A binder for this site has to cover exposed leucine, phenylalanine and valine side chains on neighbouring helices while also accommodating the charged and polar groups around them. Burying the greasy surface releases water, but any polar group buried along the way needs a new partner. The target is a pentatricopeptide repeat-containing protein from the IRL clade, and the binder is a 64-residue minibinder. None of these binders has been made or assayed, so all structures and binding effects here are predictions.

Target sequence: MSFLRYVVSVSISNSTSCSHSLQHFNDDVVDVVSLFNRMLRNKPTPPAIEFGKILGSLVKDKLYSIVVSLSHQMELTRVTPDFVTYNTLMNSLCHLGHITFSFSILEKILKRGYRPNAITLTTIIKGLCLKGHLHQALQFHDNVLAHRY

Starting binder: MSKEQRINYFKIVLIGIEVNIEEGEMEEARENLKELKEEMEEFKREYGPHPEVDRLYEKVKSML

Modelled complex:
């Protein structure tokens, strides 16, 4: 079993929403991951929207661990994600219980001048609640979401 | 970033540092707080102190 298929298999097994379609390693998933990694090596680098399209399709299939892994590869190769990709990454991290990394991404988009939408902020609140950070979820709602109308 | 956006940014970072601490990520919390302090000092030079943000900062600092 190739290292990439092993990593994808381990990552997928933790997603309850994908259990029916991901009990076995899927060839379409392998092809998508291979394409994504090939795009990262292209010169010139493809536009960020092309990476976002791939990550978006993976989120629709609830392949959250794969989204996080590929987004990390973007960072390592210095390919700057667009706003849609950042939202996709935050959603995936929250579903995986990695709330502190989701906060790091939120901080990045705020510094870039992006305005988080209600969906993004609600995703963070859900992530905080799922991890048991209920006081911080209330603080976030009261000090951030409520002021954003 | 507008003044209000910067205030919201500080609050978000401070909440995130509290979560770092609760998760046991103490070194990350200290580093994040140090970076935030520099950004807050820039804000204070431009707009003066913001009492609510300053209180949240001191709360988080006391946890480290």
């Amino acid at each position: 079993m190739s290292f990439l298929r092993y990593v994808v298999s381990v990552s997928i097994s933790n997603s309850t929403s994908c259990s029916h379609s991901l009990q076995h390693f899927n060839d379409d998933v392998v092809d998508v991951v291979s394409l994504f990694n090939r795009m990262l090596r292209n010169k010139p680098t493809p536009p960020a929207i092309e990476f976002g399209k791939i990550l978006g399709s993976l989120v629709k299939d609830k392949l959250y661990s794969i989204v996080v892994s590929l987004s990390h590869q973007m960072e390592l190769t210095r390919v700057t994600p667009d706003f849609v990709t950042y939202n996709t990454l935050m959603n995936s991290l929250c579903h995986l219980g990695h709330i502190t990394f989701s906060f790091s991404i939120l901080e990045k988009i705020l510094k870039r001048g992006y305005r988080p939408n209600a969906i993004t902020l609600t995703t963070i609140i859900k992530g905080l609640c799922l991890k048991g950070h209920l006081h911080q979820a209330l603080q976030f709602h009261d000090n951030v979401l409520a002021h954003r109308y | 970033m507008s003044k209000e956006q910067r205030i919201n940014y500080f609050k978000i970072v401070l909440i995130g540092i509290e979560v770092n601490i609760e998760e046991g990520e103490m070194e990350e919390a200290r580093e994040n707080l140090k970076e935030l302090k520099e950004e807050m000092e820039e804000f204070k030079r431009e707009y003066g102190p913001h009492p609510e943000v300053d209180r949240l900062y001191e709360k988080v600092k006391s946890m480290l």

The binder docks mainly through its first helix, with I12 and I15 lying against the target's F103 and F140. Each round makes a substitution in the template, meaning the best design so far, and is compared with it.

## Round 1: V19->A

Binder V19, in the first helix, rests against the target's T100, H133 and Q136. V19->A is a probable impairment of predicted binding. The variant has no reliable docked position, so its contacts cannot be read. Alanine lacks valine's two methyl branches and presumably leaves this spot underfilled.

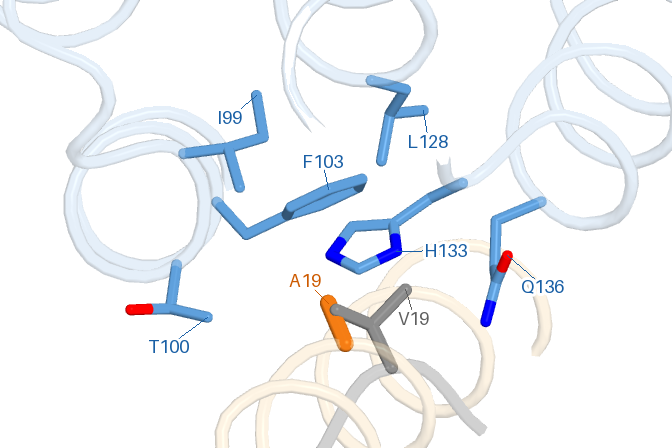
V19->A near target I99, T100, F103, L128, H133 and Q136, with the old side chain in gray, the new one in orange and target residues in blue. Dashes in these pictures mark polar contacts in a single prediction; the description keeps to bonds found in a majority of the models.

## Round 2: V19->K

The same valine, in contact with target T100, H133 and Q136, becomes lysine. Modelling V19->K suggests poorer binding to the target. Again the placement is uncertain. A long, charged chain probably suits this partly enclosed spot badly, and together the two rounds point to a compact hydrophobe. V19 stays.

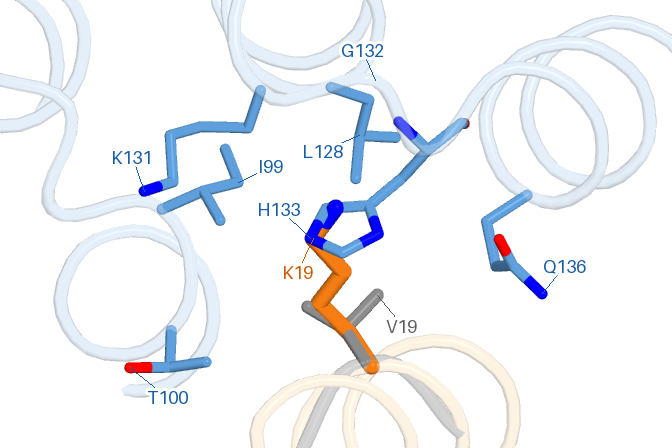
V19->K laid onto the earlier design's pose, near target I99, T100, L128, K131, H133 and Q136.

## Round 3: N8->D

Binder N8, early in the first helix, only grazes target N143. Given N8->D, the variant is expected to surpass the template in binding by a large margin.

D8 lies against target R148 and forms a salt bridge with it. Aspartate is nearly the same shape as asparagine, so the new charge pair is the likely source of the gain. Elsewhere, binder E18 adds a hydrogen bond to target Q139 and V19 reaches F103, while I12 leaves L110 and E22 loses its hydrogen bonds to H133 and Q136. This variant becomes the template.

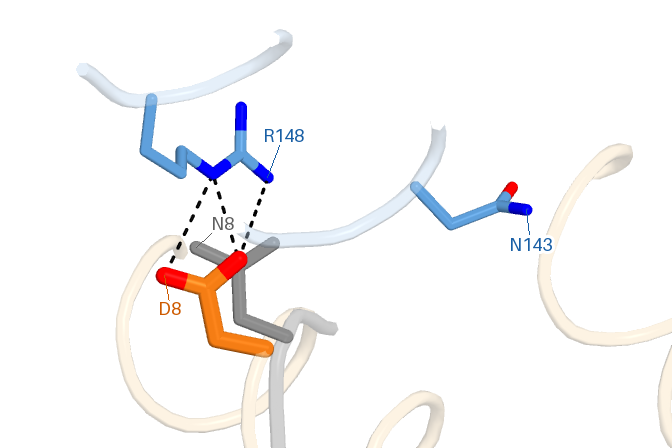
N8->D with target N143 and R148.

## Round 4: E18->Q

Binder E18, in the first helix, hydrogen-bonds to target Q136 and Q139. In the prediction, the E18->Q variant looks like neither a better nor a worse binder than the template. Q18 keeps both partners. These are neutral amides, so the position seems to need hydrogen bonding at the right reach more than it needs charge. The template keeps E18.

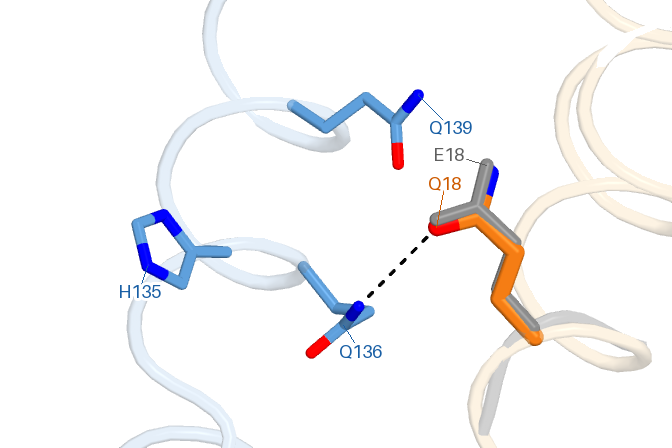
E18->Q with target H135, Q136 and Q139.

## Round 5: E22->K

Binder E22, near the end of the first helix, leans on target H133. For predicted binding, E22->K is a probable wash. K22 contacts target Q136 instead, while binder I15 loses touch with Q136 and E23 trades packing against H133 for T100. Tolerance of a charge reversal suggests that this side chain is peripheral. The substitution is not carried forward.

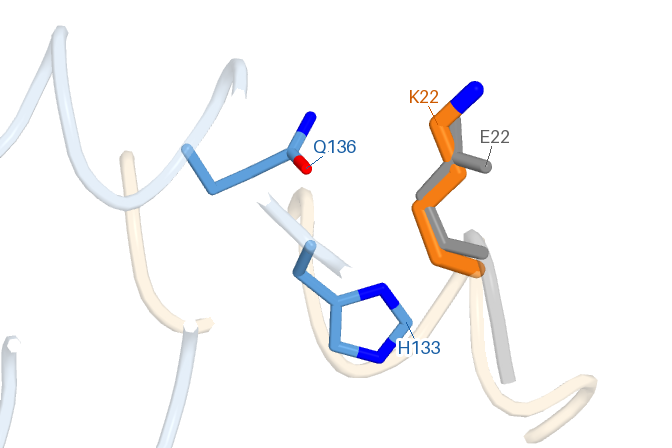
E22->K with target H133 and Q136.

## Round 6: E22->P

The same glutamate beside target H133 now becomes proline. Modelling E22->P suggests much poorer binding, and the variant cannot be placed with confidence. Since lysine is tolerated, loss of the acid is an unlikely cause. Proline has no backbone amide hydrogen and probably distorts the end of the binding helix.

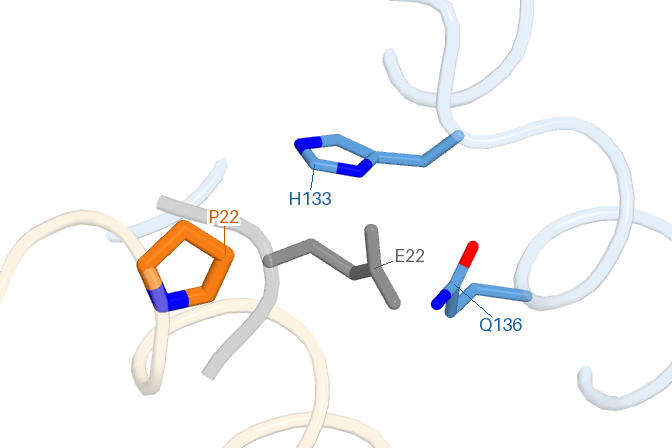
E22->P with target H133 and Q136.

## Round 7: G16->V

Binder G16 sits midway along the first helix and makes only glancing contact with target F103. Given G16->V, the variant is expected to fall far short of the template in binding. No dependable docking emerges. The glycine may be what lets the helix approach F103 closely, in which case a branched side chain would prop the surfaces apart.

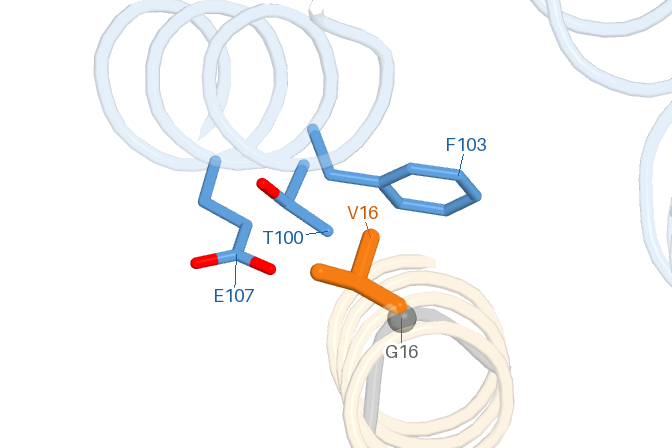
G16->V laid onto the earlier design's pose, near target T100, F103 and E107.

## Round 8: Y9->W

Binder Y9, in the first helix, lies across target E107, L110 and K111. The Y9->W variant looks, as modelled, like a much worse binder than the template.

W9 still touches L110 and K111, and it hydrogen-bonds to the backbone of E107 but no longer packs against that residue. Binder I12 regains target L110, and V19 loses F103. The larger ring may shift the helix, though these contacts do not explain so large a drop.

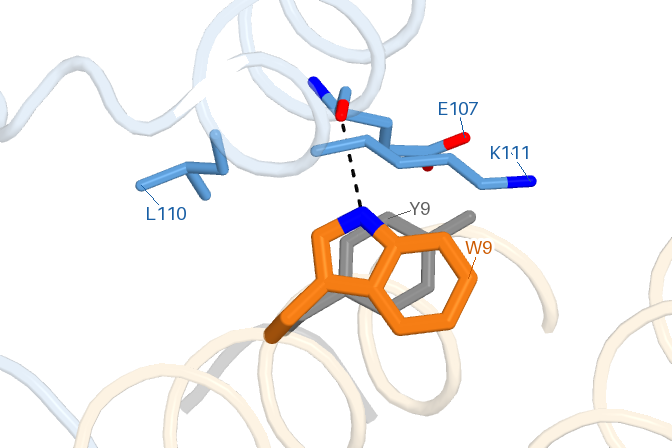
Y9->W with target E107, L110 and K111.

## Round 9: D8->E

Binder D8 rests on target R148 and pairs with its charge. D8->E is a probable impairment of computed binding. E8 keeps the salt bridge but lies against target V144 instead, while binder I12 picks up L110 and V19 loses F103. Charge alone is evidently not enough: the extra methylene probably costs flexibility on binding or seats the helix less well.

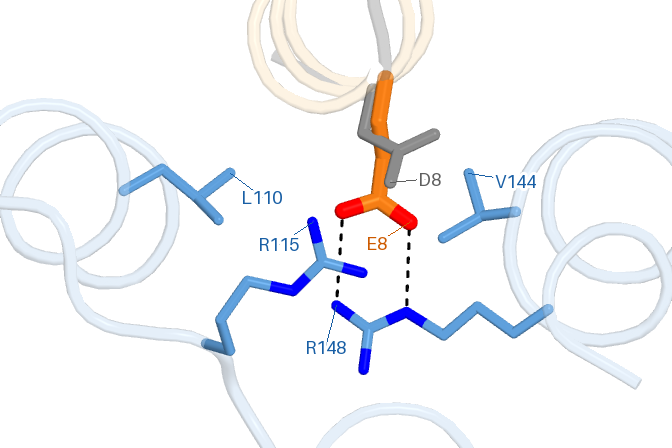
D8->E with target L110, R115, V144 and R148.

## Round 10: D8->F

Here the aspartate paired with target R148 gives way to an aromatic ring. Modelling D8->F suggests poorer binding to the target.

F8 spreads over target L110, N143, V144, H147 and Y149, but the salt bridge is gone. Binder I12 swaps V144 for L110, V19 loses F103 and E18 loses its bond to Q139, while E22 recovers hydrogen bonds to H133 and Q136. The broader packing apparently does not repay the lost charge pair and the rearrangement.

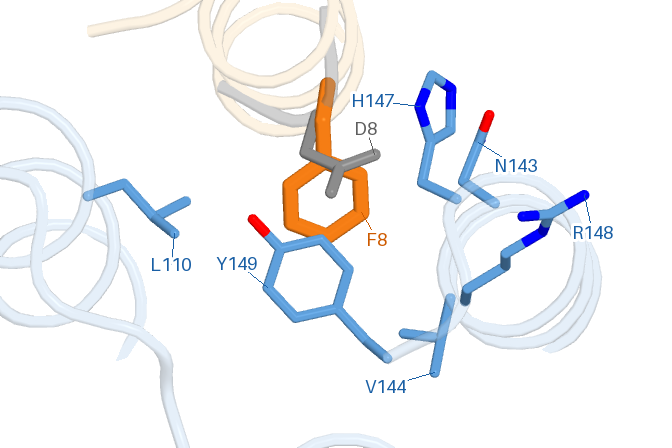
D8->F with target L110, N143, V144, H147, R148 and Y149.

## Round 11: D8->A

Binder D8, the partner of target R148, is cut back to a methyl group. Given D8->A, the variant is expected to bind far less well than the template, and its docking is unresolved. Alanine offers neither glutamate's charge nor phenylalanine's surface, which may be why it fares worse than both. D8 stays.

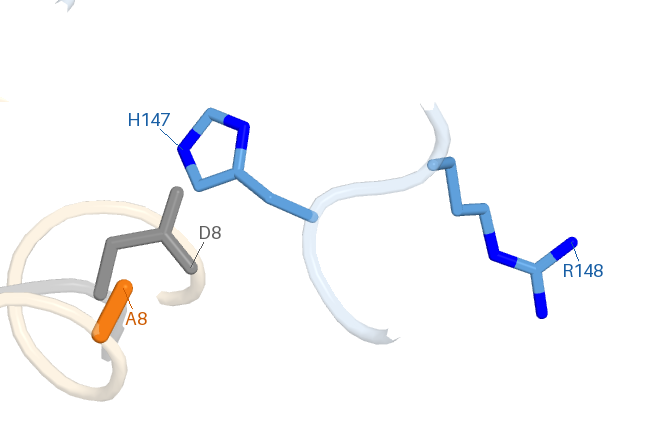
D8->A with target H147 and R148.

## Round 12: I7->Q

Binder I7 belongs to the first helix but has no persistent contact with the target. The I7->Q variant is predicted to be a worse binder than the template. Q7 makes no lasting contact either, and the only change is a new hydrogen bond from binder K59 to target Q139. The contacts do not account for the loss; isoleucine may help support the binder's own fold.

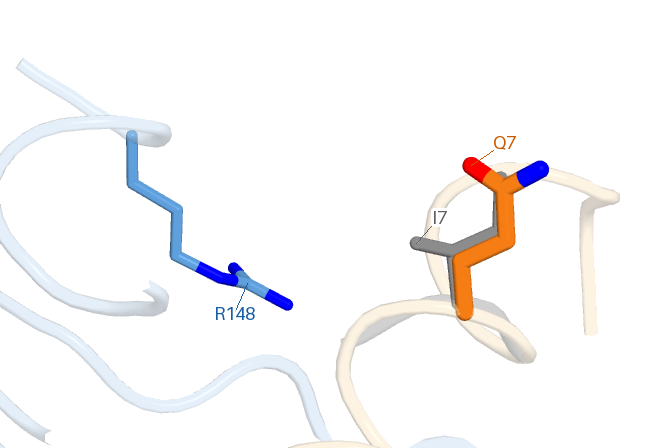
I7->Q with target R148.

## Round 13: Y9->E

The binder tyrosine that covers target E107, L110 and K111 becomes an acid. Y9->E is a probable large impairment of predicted binding, and the model settles on no clear placement. Glutamate might pair with K111, but it removes the ring from L110 and brings like charge close to E107. With the tryptophan result, this suggests a need for a ring of about tyrosine's size.

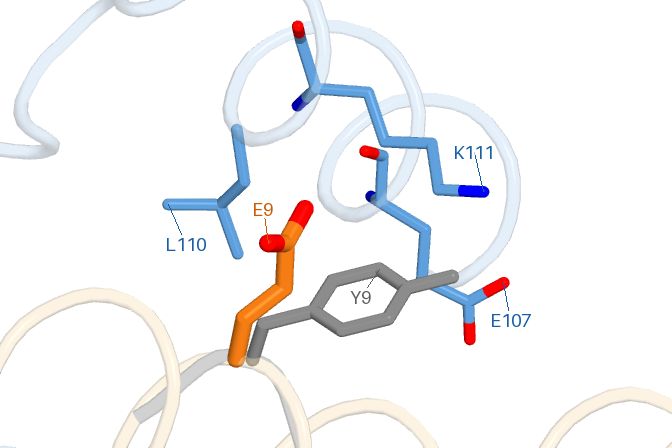
Y9->E laid onto the earlier design's pose, near target E107, L110 and K111.

## Round 14: E25->N

Binder E25 lies in the loop after the first helix and rests against target T100. Modelling E25->N suggests better binding to the target.

N25 hardly reaches T100, and binder N20 now settles against that threonine. The benefit may be indirect, with a shorter, neutral loop residue letting the helix sit more comfortably. This variant becomes the template, carrying D8 and N25.

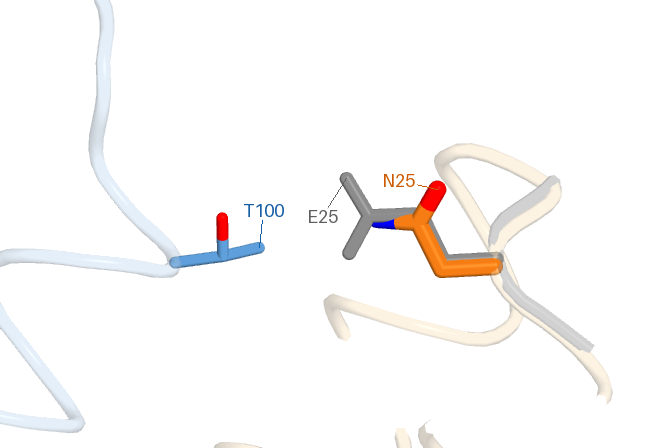
E25->N with target T100.

## Round 15: K11->E

Binder K11, in the first helix, lies along target N143 and hydrogen-bonds to its backbone. Given K11->E, the variant is expected to fall far below the template in binding. Its position on the target is uncertain. Lysine can donate a hydrogen bond to a backbone carbonyl, whereas a carboxylate cannot and would probably be repelled by it.

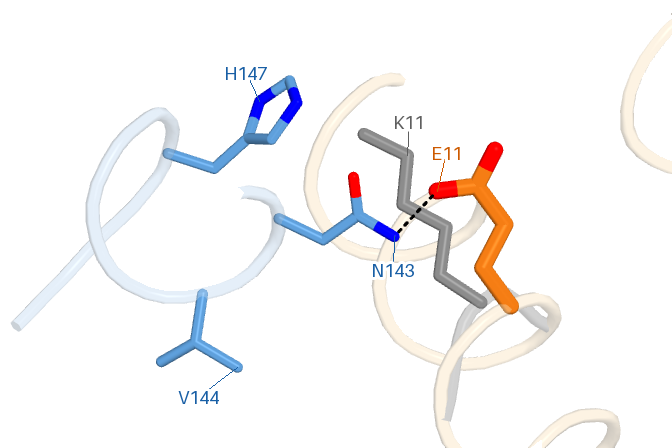
K11->E with target N143, V144 and H147.

## Round 16: N20->Q

Binder N20, late in the first helix, sits against target T100. The N20->Q variant looks like a much worse binder than the template in the prediction. Q20 still touches T100, but binder V19 loses target L128, and E4 loses a backbone hydrogen bond to R148 at the far end of the site. The amide chemistry is unchanged, so the added length probably nudges the whole helix.

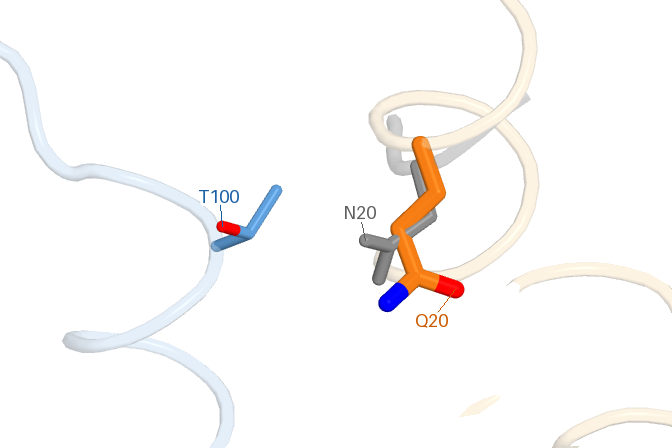
N20->Q with target T100.

## Round 17: G16->F

Binder G16, which just brushes target F103, is replaced by phenylalanine. G16->F is a probable large impairment of modelled binding.

F16 contacts target T100, F103 and S104. However, binder I15 comes off F103, and the hydrogen bonds from E4 to R148 and from K11 to N143 are lost. As with valine, the likely problem is lack of room: the ring makes its own contacts by displacing its neighbours'.

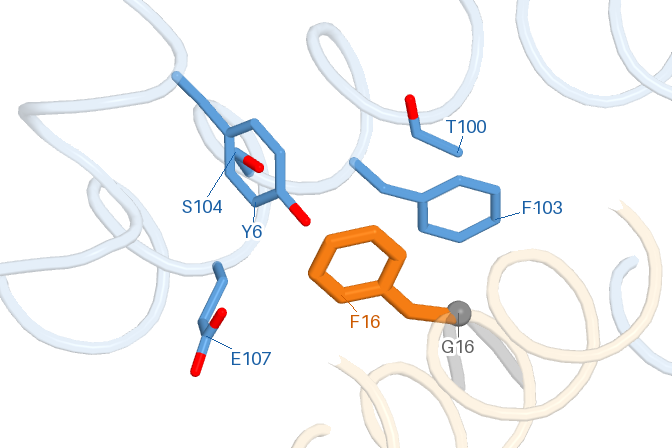
G16->F with target Y6, T100, F103, S104 and E107.

## The resulting design

The best design is N8->D/E25->N, from round 14. It is predicted to bind far better than the starting design, and its interface is modelled with confidence.

Final binder: MSKEQRIDYFKIVLIGIEVNIEEGNMEEARENLKELKEEMEEFKREYGPHPEVDRLYEKVKSML

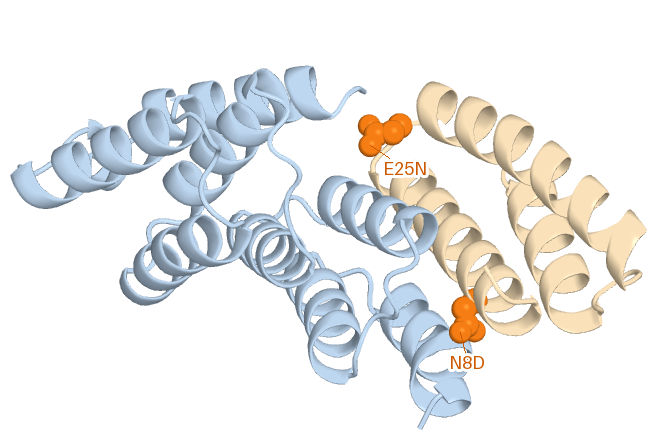
The whole final complex, with the target in pale blue, the binder in pale orange and the side chains that differ from the start as orange spheres.

## What this target wants

The predictions favor a closely seated helix with a hydrophobic centre. Binder I12 covers target F103, L106, F140 and V144, and I15 covers F103, Q136, Q139 and F140, although neither isoleucine is varied here. Around them, the preferred binder residues are tyrosine at 9, glycine at 16, a compact hydrophobe at 19 and a short amide at 20.

At the polar edges, the predictions favor aspartate at binder position 8 for target R148, lysine at 11 for the N143 backbone, and glutamate or glutamine at 18 for Q136 and Q139. Asparagine is preferred to glutamate at loop position 25, and position 22 accepts either charge. The final model also has salt bridges from binder E23 to target K131 and from E39, in the second helix, to K111, neither probed by substitution.

The changes to avoid, by these predictions, are bulk at 16, longer side chains at 8 or 20, tryptophan at 9, acids at 9 or 11, alanine at 8 or 19, lysine at 19, proline at 22 and glutamine at 7. Added contacts are a poor guide on their own, since the modelled fit of the whole helix appears to matter more.